The binder covers a largely hydrophobic surface on a cupin type-2 domain-containing protein from the Terrabacteria group. Helices rich in leucine and isoleucine form much of this surface, bordered by loops bearing prolines and polar residues.

Target sequence: MAQINDVIDNPVTGERLTVLQTAQSSNGKEFAFELYARPHGAVAAEHIHPMQEEIFEVVKGTMRFSINGKQSDALAGEKVSVPPGTRHSWWNESNEELIAHVALRPALDSETFFETLFGLARDGKSNKQGLPNILQVAVLSSAYRNSMQLPLPAPALKILYGLAVFARLLGYRASYPKYSRSNTGQ

Starting binder, a 91-residue helical minibinder: RRRRSRRERRRERRRKRRKLIEAFNAFAEILLLIIMARNGDAEEFFKLFGFDDPDEKREAKKAFKNLSKDTLKALRKALRKLIEAAKDFLD

Structure prediction before any mutation:
């Protein structure tokens, strides 16, 4: 389990999360963090939070968004709310660092998802987009389907969920203890 | 006849397992791409699954804009490799 002040970094995407609230500390109400995104191409690929609102508050720099295919920018002091079920991505295209405060409401299992995804990236198990191989993606998509969804058509999601059953038999997991460095929530 | 060491048998099992995993990943990638391409979403597949090079992206898009003989041959080849890897692993 994540703890407040945990640092979860992704050297592939250029993202670093410093945890501000956990499911435990917020009584399930939110997972919140300070996001650092490196200059020149730090990016969160397009995704959906089916059951969560995601709220971004830009502290420094410019955050560029695509929300339902509509591009916009948020500057320091500005807030962006992404309703549940909304396709979105963001990136830092500028030559300065981006800092934002981000909250996912309710928290669900998002902290474990990020620990796992970013841990795989640190271990060299992700492509340049920050996604691991298809079998690992299948397990993550299945386990975290209420908090994180790839923007895939229904038949593709169905295939991933079916592949997840087999992938688990091959040893793929939705979480790995080594990526949960804080043992307090063991 | 020569007895294999415990270490040699474990190494062979790991090698067979890796090959099975690789074959399943290759099959799953091609299957997912075909499903997404038939739904008009081949570009989304390439965005998500790691085609960073503009030239590779352009060539892959041309190859999958309409399903071709080469795409079907690749799927059949991947399926055959998966079946053989599964047989080898289960034996």
């Amino acid at each position: 389990m994540a703890q407040i002040n945990d640092v979860i970094d992704n050297p592939v995407t250029g993202e670093r999360l410093t945890v501000l609230q956990t499911a435990q500390s917020s009584n399930g109400k939110e997972f919140a963090f300070e996001l650092y995104a490196r200059p020149h191409g730090a990016v969160a690929a397009e995704h959906i939070h089916p059951m969560q609102e995601e709220i971004f508050e830009v502290v420094k720099g410019t955050m560029r968004f695509s929300i339902n295919g509509k591009q916009s920018d948020a500057l320091a002091g500005e807030k962006v709310s992404v309703p549940p079920g909304t396709r979105h991505s963001w990136w830092n295209e500028s030559n300065e660092e981006l800092i934002a405060h981000v909250a996912l409401r309710p928290a669900l299992d998002s902290e474990t998802f990020f620990e796992t995804l970013f841990g795989l990236a640190r271990d060299g198990k992700s492509n340049k987009q920050g996604l691991p191989n298809i079998l690992q993606v299948a397990v993550l998509s299945s386990a975290y389907r209420n908090s994180m969804q790839l923007p895939l058509p229904a038949p593709a999601l169905k295939i991933l969920y079916g592949l997840a059953v087999f992938a688990r038999l091959l040893g793929y997991r939705a979480s790995y203890p080594k990526y949960s460095r804080s043992n307090t929530g063991q | 006849r020569r007895r294999r060491s415990r270490r040699e048998r474990r190494r062979e099992r790991r090698r067979k397992r890796r090959k099975l995993i690789e074959a399943f990943n290759a099959f799953a990638e091609i299957l997912l791409l075909i499903i997404m391409a038939r739904n008009g979403d081949a570009e989304e597949f390439f965005k998500l699954f790691g085609f960073d090079d503009p030239d590779e992206k352009r060539e892959a898009k041309k190859a999958f804009k309409n399903l071709s003989k080469d795409t079907l041959k690749a799927l059949r080849k991947a399926l055959r490799k998966l079946i053989e890897a599964a047989k080898d692993f289960l034996d």

All structures and binding outcomes here are computed, not measured. Each variant makes replacements in the binder and is compared with the parent sequence, the best design so far.

## Variant 1

How would D41M change the interaction with the target?

Result: It is predicted to strengthen it. D41, in the binder's second helix, only grazes target P153, whereas methionine packs against it. A nonpolar chain probably suits the proline ring better than a carboxylate does. Although binder E44 loses its salt bridge to target R87, D41M enters the parent sequence.

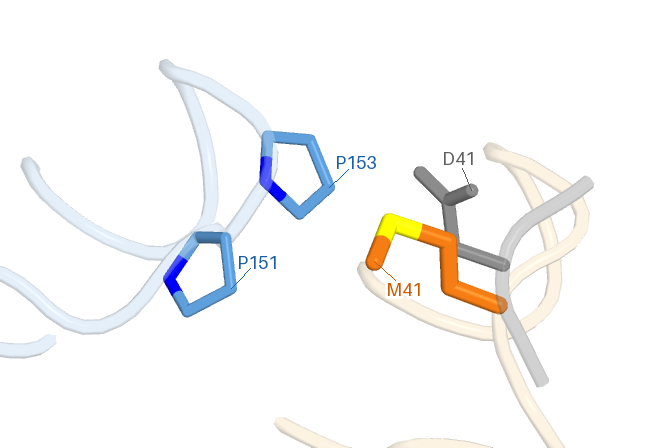
D41M near target P151 and P153, with the old side chain gray, the new one orange and target residues blue. Only one of the repeated predictions is pictured each time, with dashes for its possible hydrogen bonds; only those that persist from model to model count as bonds in the text.

## Variant 2

Is R3G predicted to strengthen or weaken binding?

Result: Neither; predicted binding stays about the same. Position 3 lies in the binder's opening loop, where neither arginine nor glycine keeps contact with the target. The parent sequence stands.

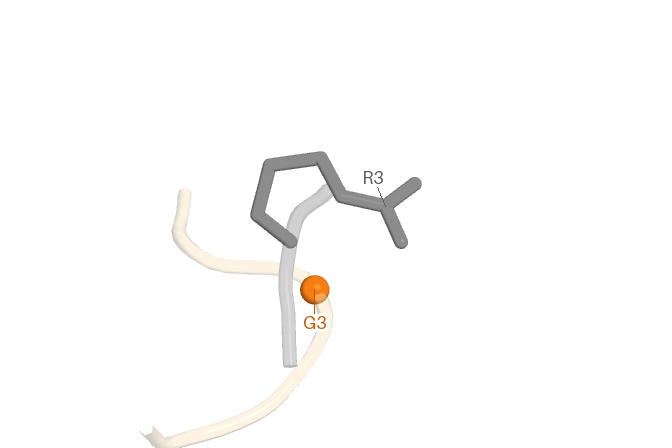
R3G, with the old binder laid onto the new pose and no target residue close enough to draw.

## Variant 3

Evaluate I35V/N39A/E84D: better binder, worse binder, or equivalent?

Result: A better binder, as modelled. In the first helix, valine keeps isoleucine's contacts with target P155, A156 and I159, and alanine keeps asparagine's with target P153. Position 84 stays off the interface. Smaller side chains may fit more comfortably, but the contacts single out no cause. All three carry forward.

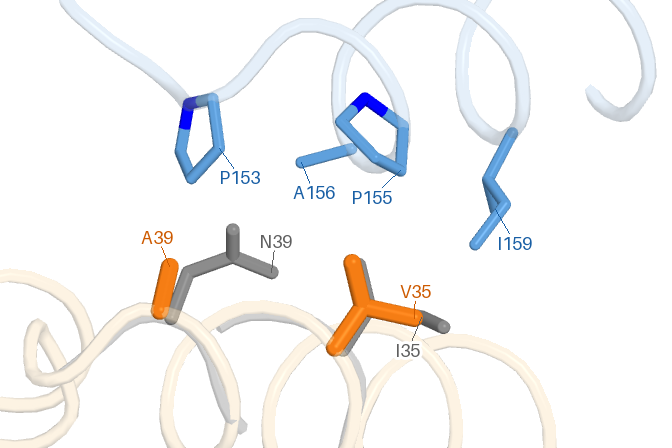
I35V and N39A with target P153, P155, A156 and I159.

## Variant 4

What is your verdict on F24L/L32T/F45E: a help, a hindrance, or neither?

Result: A large predicted hindrance, with no reliable bound pose. In the parent sequence, F24 lies against target L135, F166 and L170, L32 against target A156, and F45 against target I134. Bringing a hydroxyl and a charge to this oily surface is plausibly costly, though no replacement is tested alone. None is kept.

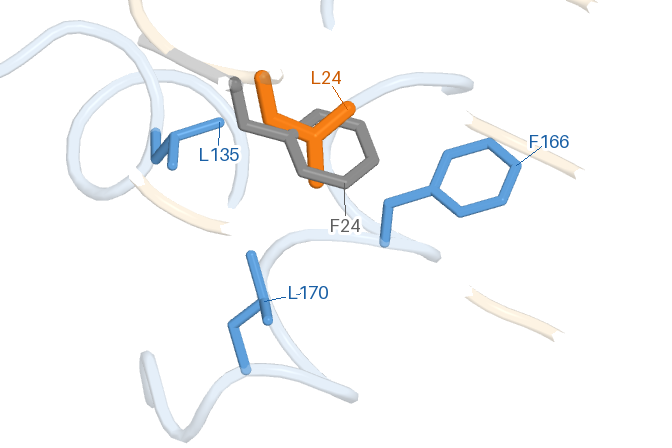
F24L with target L135, F166 and L170.

## Variant 5

How would R17Y/L31V/L48F change the interaction?

Result: It is expected to weaken it greatly. Tyrosine preserves R17's hydrogen bond to the target's L170 backbone, and valine still meets target I159. Phenylalanine at 48 extends leucine's reach from target L131 to E46, L150, P151 and L152, while binder L20 loses target L170. These mostly preserved or expanded contacts do not explain the drop, and the variant is discarded.

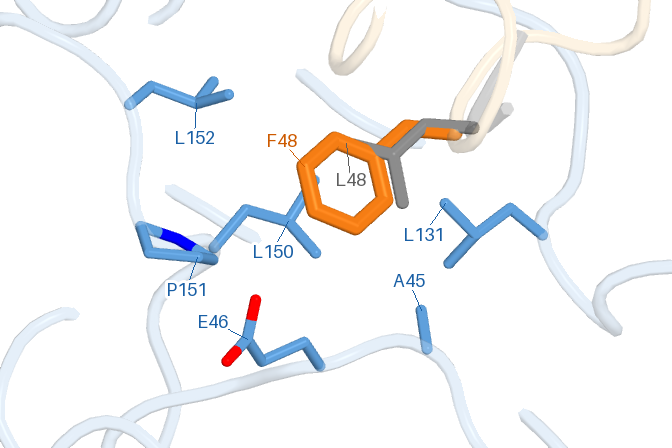
L48F with target A45, E46, L131, L150, P151 and L152.

## Variant 6

Is E29L predicted to strengthen or weaken binding?

Result: Predicted to weaken it. Both side chains touch target I134 from the first helix, so leucine looks a natural match. Yet binder I21 loses target L170 and Y172, while binder L32 gains target I134 and I159. The helix may settle less favorably overall. E29 stays.

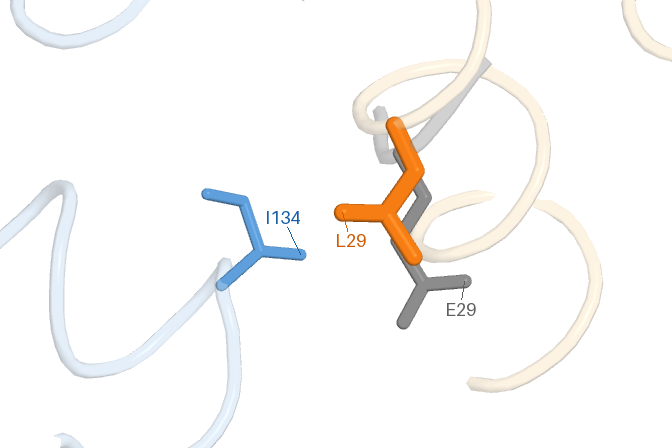
E29L beside target I134.

## Variant 7

Evaluate L20W/F24V/L48Y: better, worse, or equivalent?

Result: A far worse binder, by prediction. Tryptophan touches target L170 as L20 does, but valine at 24 no longer reaches it. Tyrosine at 48 spreads over target E46 and L150 to L152, and leucine's backbone hydrogen bond to target N127 disappears. Either loss could matter, and the parent sequence is retained.

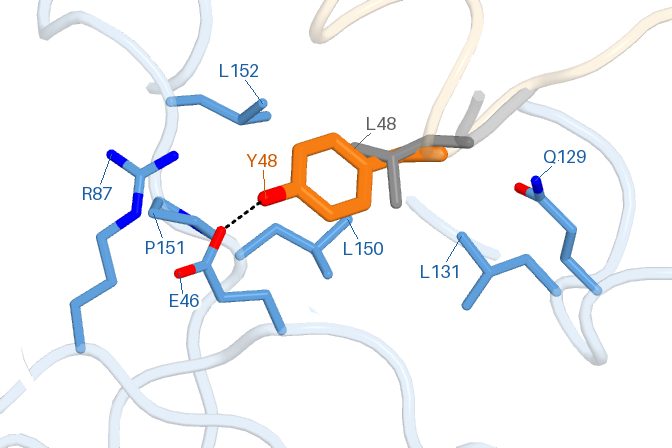
L48Y with target E46, R87, Q129, L131, L150, P151 and L152.

## Variant 8

Would you call K47F a help, a hindrance, or neither?

Result: A predicted help. Lysine in the second helix only brushes target Q129, while phenylalanine rests against target A45, Q129 and L131. Burying the ring against these loops apparently outweighs the loss of binder N25's hydrogen bonds to the target's I134 and L135 backbone. The salt bridge from binder E44 to target R87 also returns. K47F is adopted.

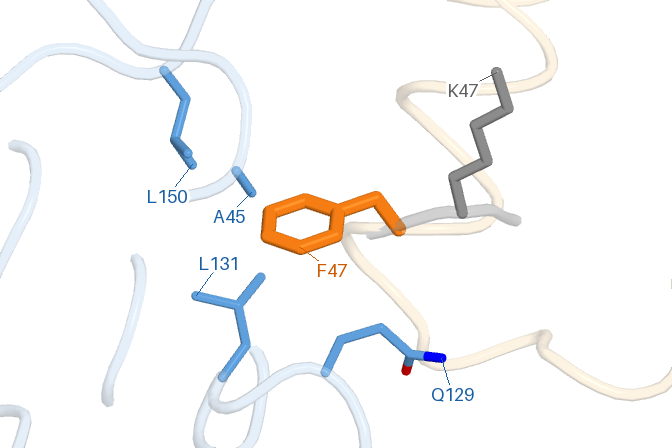
K47F with target A45, Q129, L131 and L150.

## Variant 9

How would L20V change the interaction?

Result: In the model, it would weaken it. Both residues contact target L170, so the contacts offer no clear explanation. Valine is shorter and favors helices less, which may loosen this part of the first helix. L20 remains.

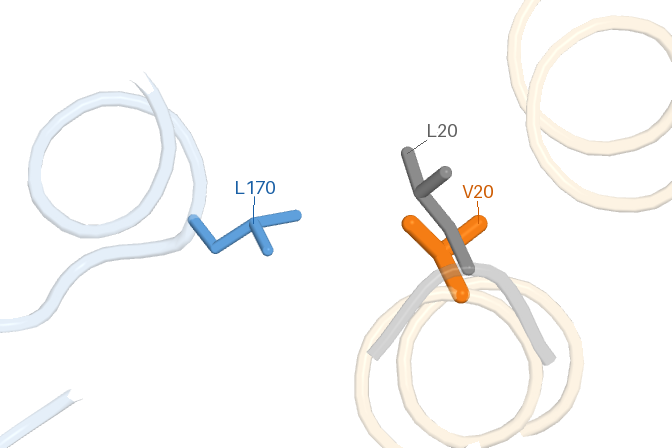
L20V beside target L170.

## Variant 10

Is F24E/N25S/L32R predicted to strengthen or weaken binding?

Result: Predicted to weaken it severely, leaving no dependable pose. N25 has little contact to lose, but F24 covers target L135, L163, F166 and L170, and L32 covers target I134, A156 and I159. Charges at both positions would probably shed water without finding partners. The variant is dropped.

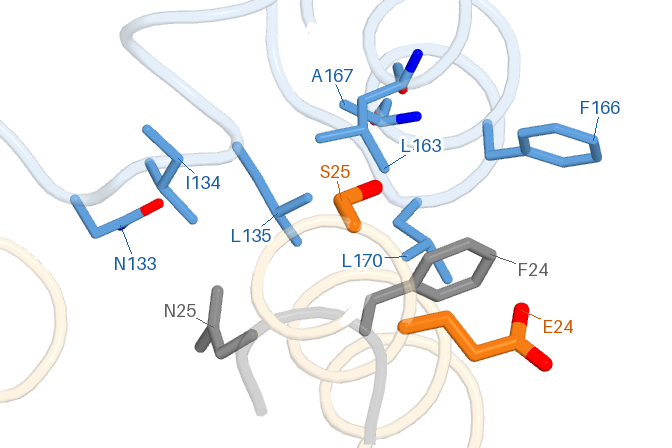
F24E and N25S laid onto the earlier design's pose, with target N133, I134, L135, L163, F166, A167 and L170.

## Variant 11

Evaluate F24L/N25Q: better, worse, or equivalent?

Result: A better binder in the prediction. Leucine keeps target L135 and L163 while giving up F166 and L170, and binder R17 now packs against target L170. Glutamine, one carbon longer than asparagine, settles onto target I134 and L135, which N25 only skims. The credit cannot be divided, but F24L evidently need not cause the failure seen in variant 4. Both carry forward.

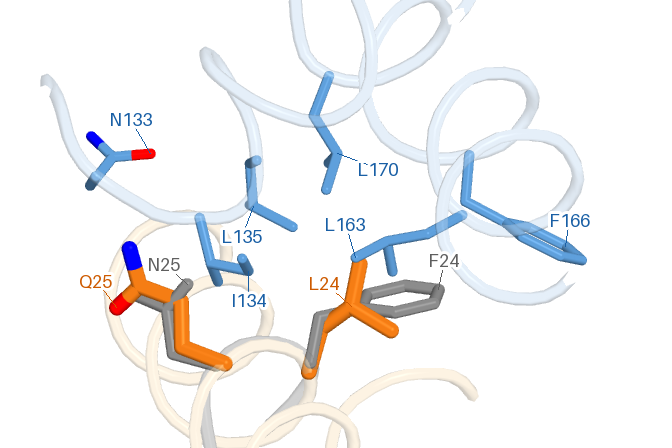
F24L and N25Q with target N133, I134, L135, L163, F166 and L170.

## Variant 12

Your verdict on A28G/E44F/A60M/K87R: help, hindrance, or neither?

Result: A help, as computed. Binder E44 pairs with target R87 but also sits near the like-charged target E46. Phenylalanine gives up the salt bridge, removes the repulsion and packs onto target P151 and L152. Glycine at 28 loosens alanine's contact with target L163, and binder positions 60 and 87 stay clear of the target. E44F is a plausible contributor, though not isolated. All four join the parent sequence.

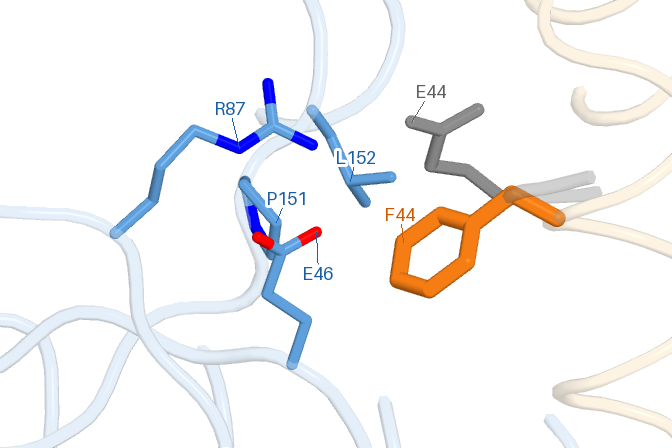
E44F with target E46, R87, P151 and L152.

## Variant 13

How would V35I/M36N/L48M change the interaction?

Result: It is predicted to weaken it sharply, and no trustworthy pose emerges. In the parent sequence, V35 meets target P155, A156 and I159, M36 meets target L152, and L48 meets target L150. Short, polar asparagine seems a poor partner for L152, but the other replacements may share the blame. None is retained.

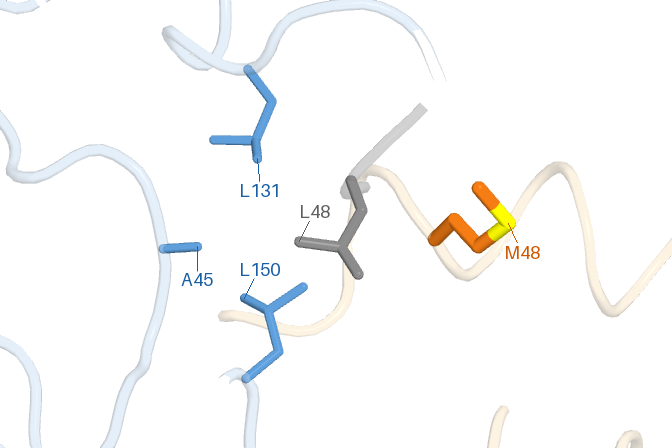
L48M laid onto the earlier design's pose, with target A45, L131 and L150.

## Variant 14

Is V35I/F44M/F49L predicted to strengthen or weaken binding?

Result: Predicted to weaken it. Isoleucine at 35, though larger, loses target I159. Methionine at 44 keeps target P151 and L152, while leucine at 49 holds target I134 but loses V137. Every replacement is hydrophobic, which suggests that shape matters too. The parent sequence stands.

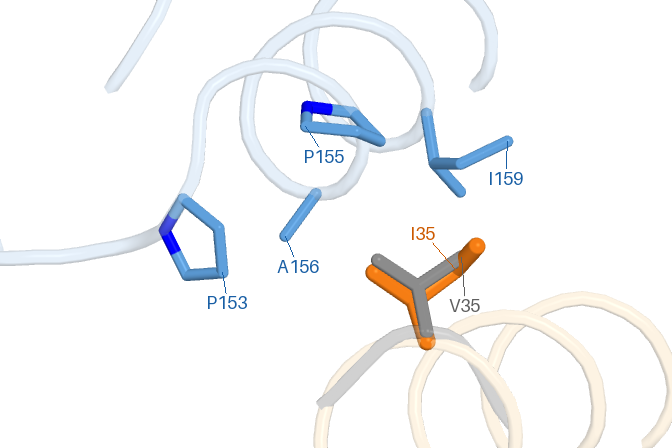
V35I with target P153, P155, A156 and I159.

## Variant 15

Evaluate L24V/V35W/M36D: better, worse, or equivalent?

Result: A much worse predicted binder, with no credible pose. Valine shortens the side chain facing target L135, L163 and F166, tryptophan may crowd target P155 and A156, and aspartate brings charge to target L152. Any of these could disrupt packing, and all are discarded.

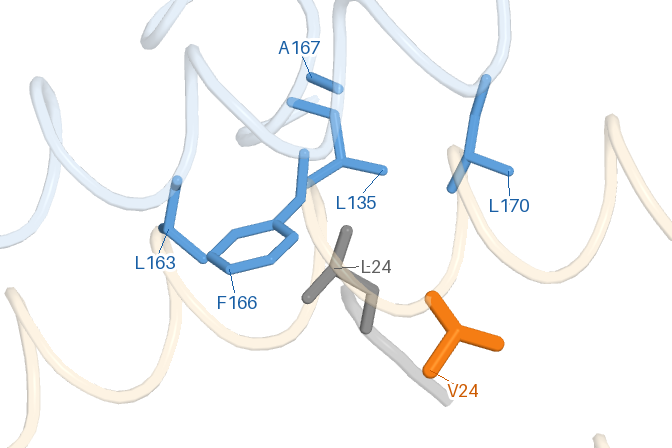
L24V laid onto the earlier design's pose, with target L135, L163, F166, A167 and L170.

## Variant 16

Is L24H/A39S/F47R/L48Y a help, a hindrance, or neither?

Result: A major hindrance in the model, which finds no convincing pose. Histidine brings polarity to target L135, L163 and F166, while arginine replaces the ring lying on target A44, A45 and Q129. Tyrosine adds bulk by target L150, and A39 has only a marginal contact to lose. The causes cannot be separated, and nothing carries forward.

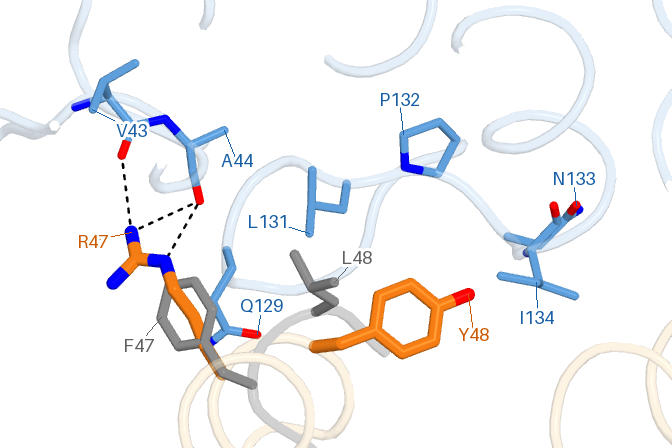
L48Y and F47R with target V43, A44, Q129, L131, P132, N133 and I134.

## Variant 17

How would A37V/R76A change the interaction?

Result: It is expected to weaken it greatly. Neither position, in the first and fourth helices respectively, holds a steady target contact before or after. Binder L20 loses target L170 and binder L48 gains target L131, which hardly explains so large a drop. An effect on the binder's own fold is possible. Neither replacement is kept.

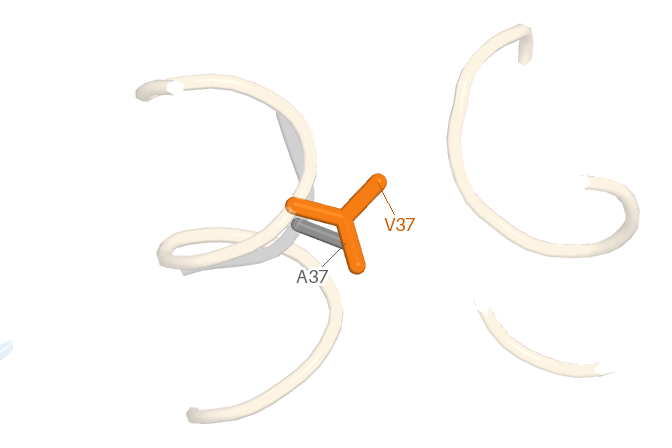
A37V, with no target residue close enough to draw.

## What the predictions favor

The best design is variant 12, which also carries the replacements from variants 1, 3, 8 and 11. It is predicted to bind far better than the start, with a confidently modelled interface.

Final binder: RRRRSRRERRRERRRKRRKLIEALQAFGEILLLIVMARAGMAEFFFFLFGFDDPDEKREMKKAFKNLSKDTLKALRKALRKLIDAARDFLD

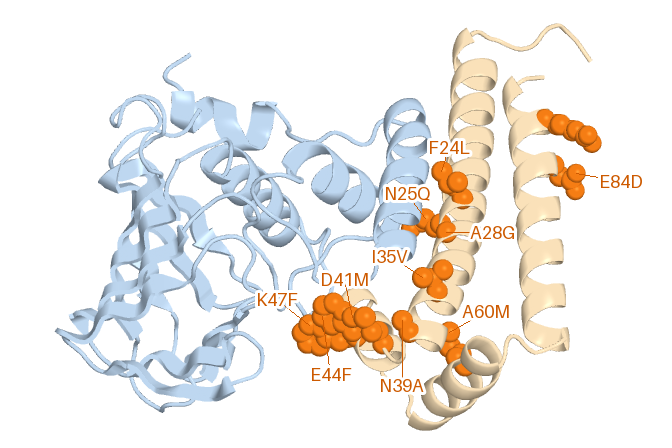
The final complex, with the target pale blue, the binder pale orange and side chains that differ from the start as orange spheres.

Along the binder's first helix, the predictions favor well-fitted nonpolar side chains: L20 and I21 on target L170, leucine or phenylalanine at 24 on target L135 and F166, and L31, L32, V35 and M36 along the target's stretch from L152 to I159. Polar residues contribute too: binder R17 hydrogen-bonds to the target's L170 backbone, and Q25 and E29 lie against target I134.

From the second helix, they favor hydrophobic cover, with M41 on target P153, F44 on target P151 and L152, F47 on target A45 and Q129, L48 on target L150, and F49 on target I134 and V137. Just beyond, binder D52 forms a salt bridge with target K128.

They disfavor L20V and E29L, each tested alone. With less certainty, because these come in combinations, they argue against polar or charged residues at 24, 32 and 36, valine at 24, and aromatic rings at 35 or 48. Extra contacts do not guarantee better predicted binding, and positions off the interface are not automatically safe to change.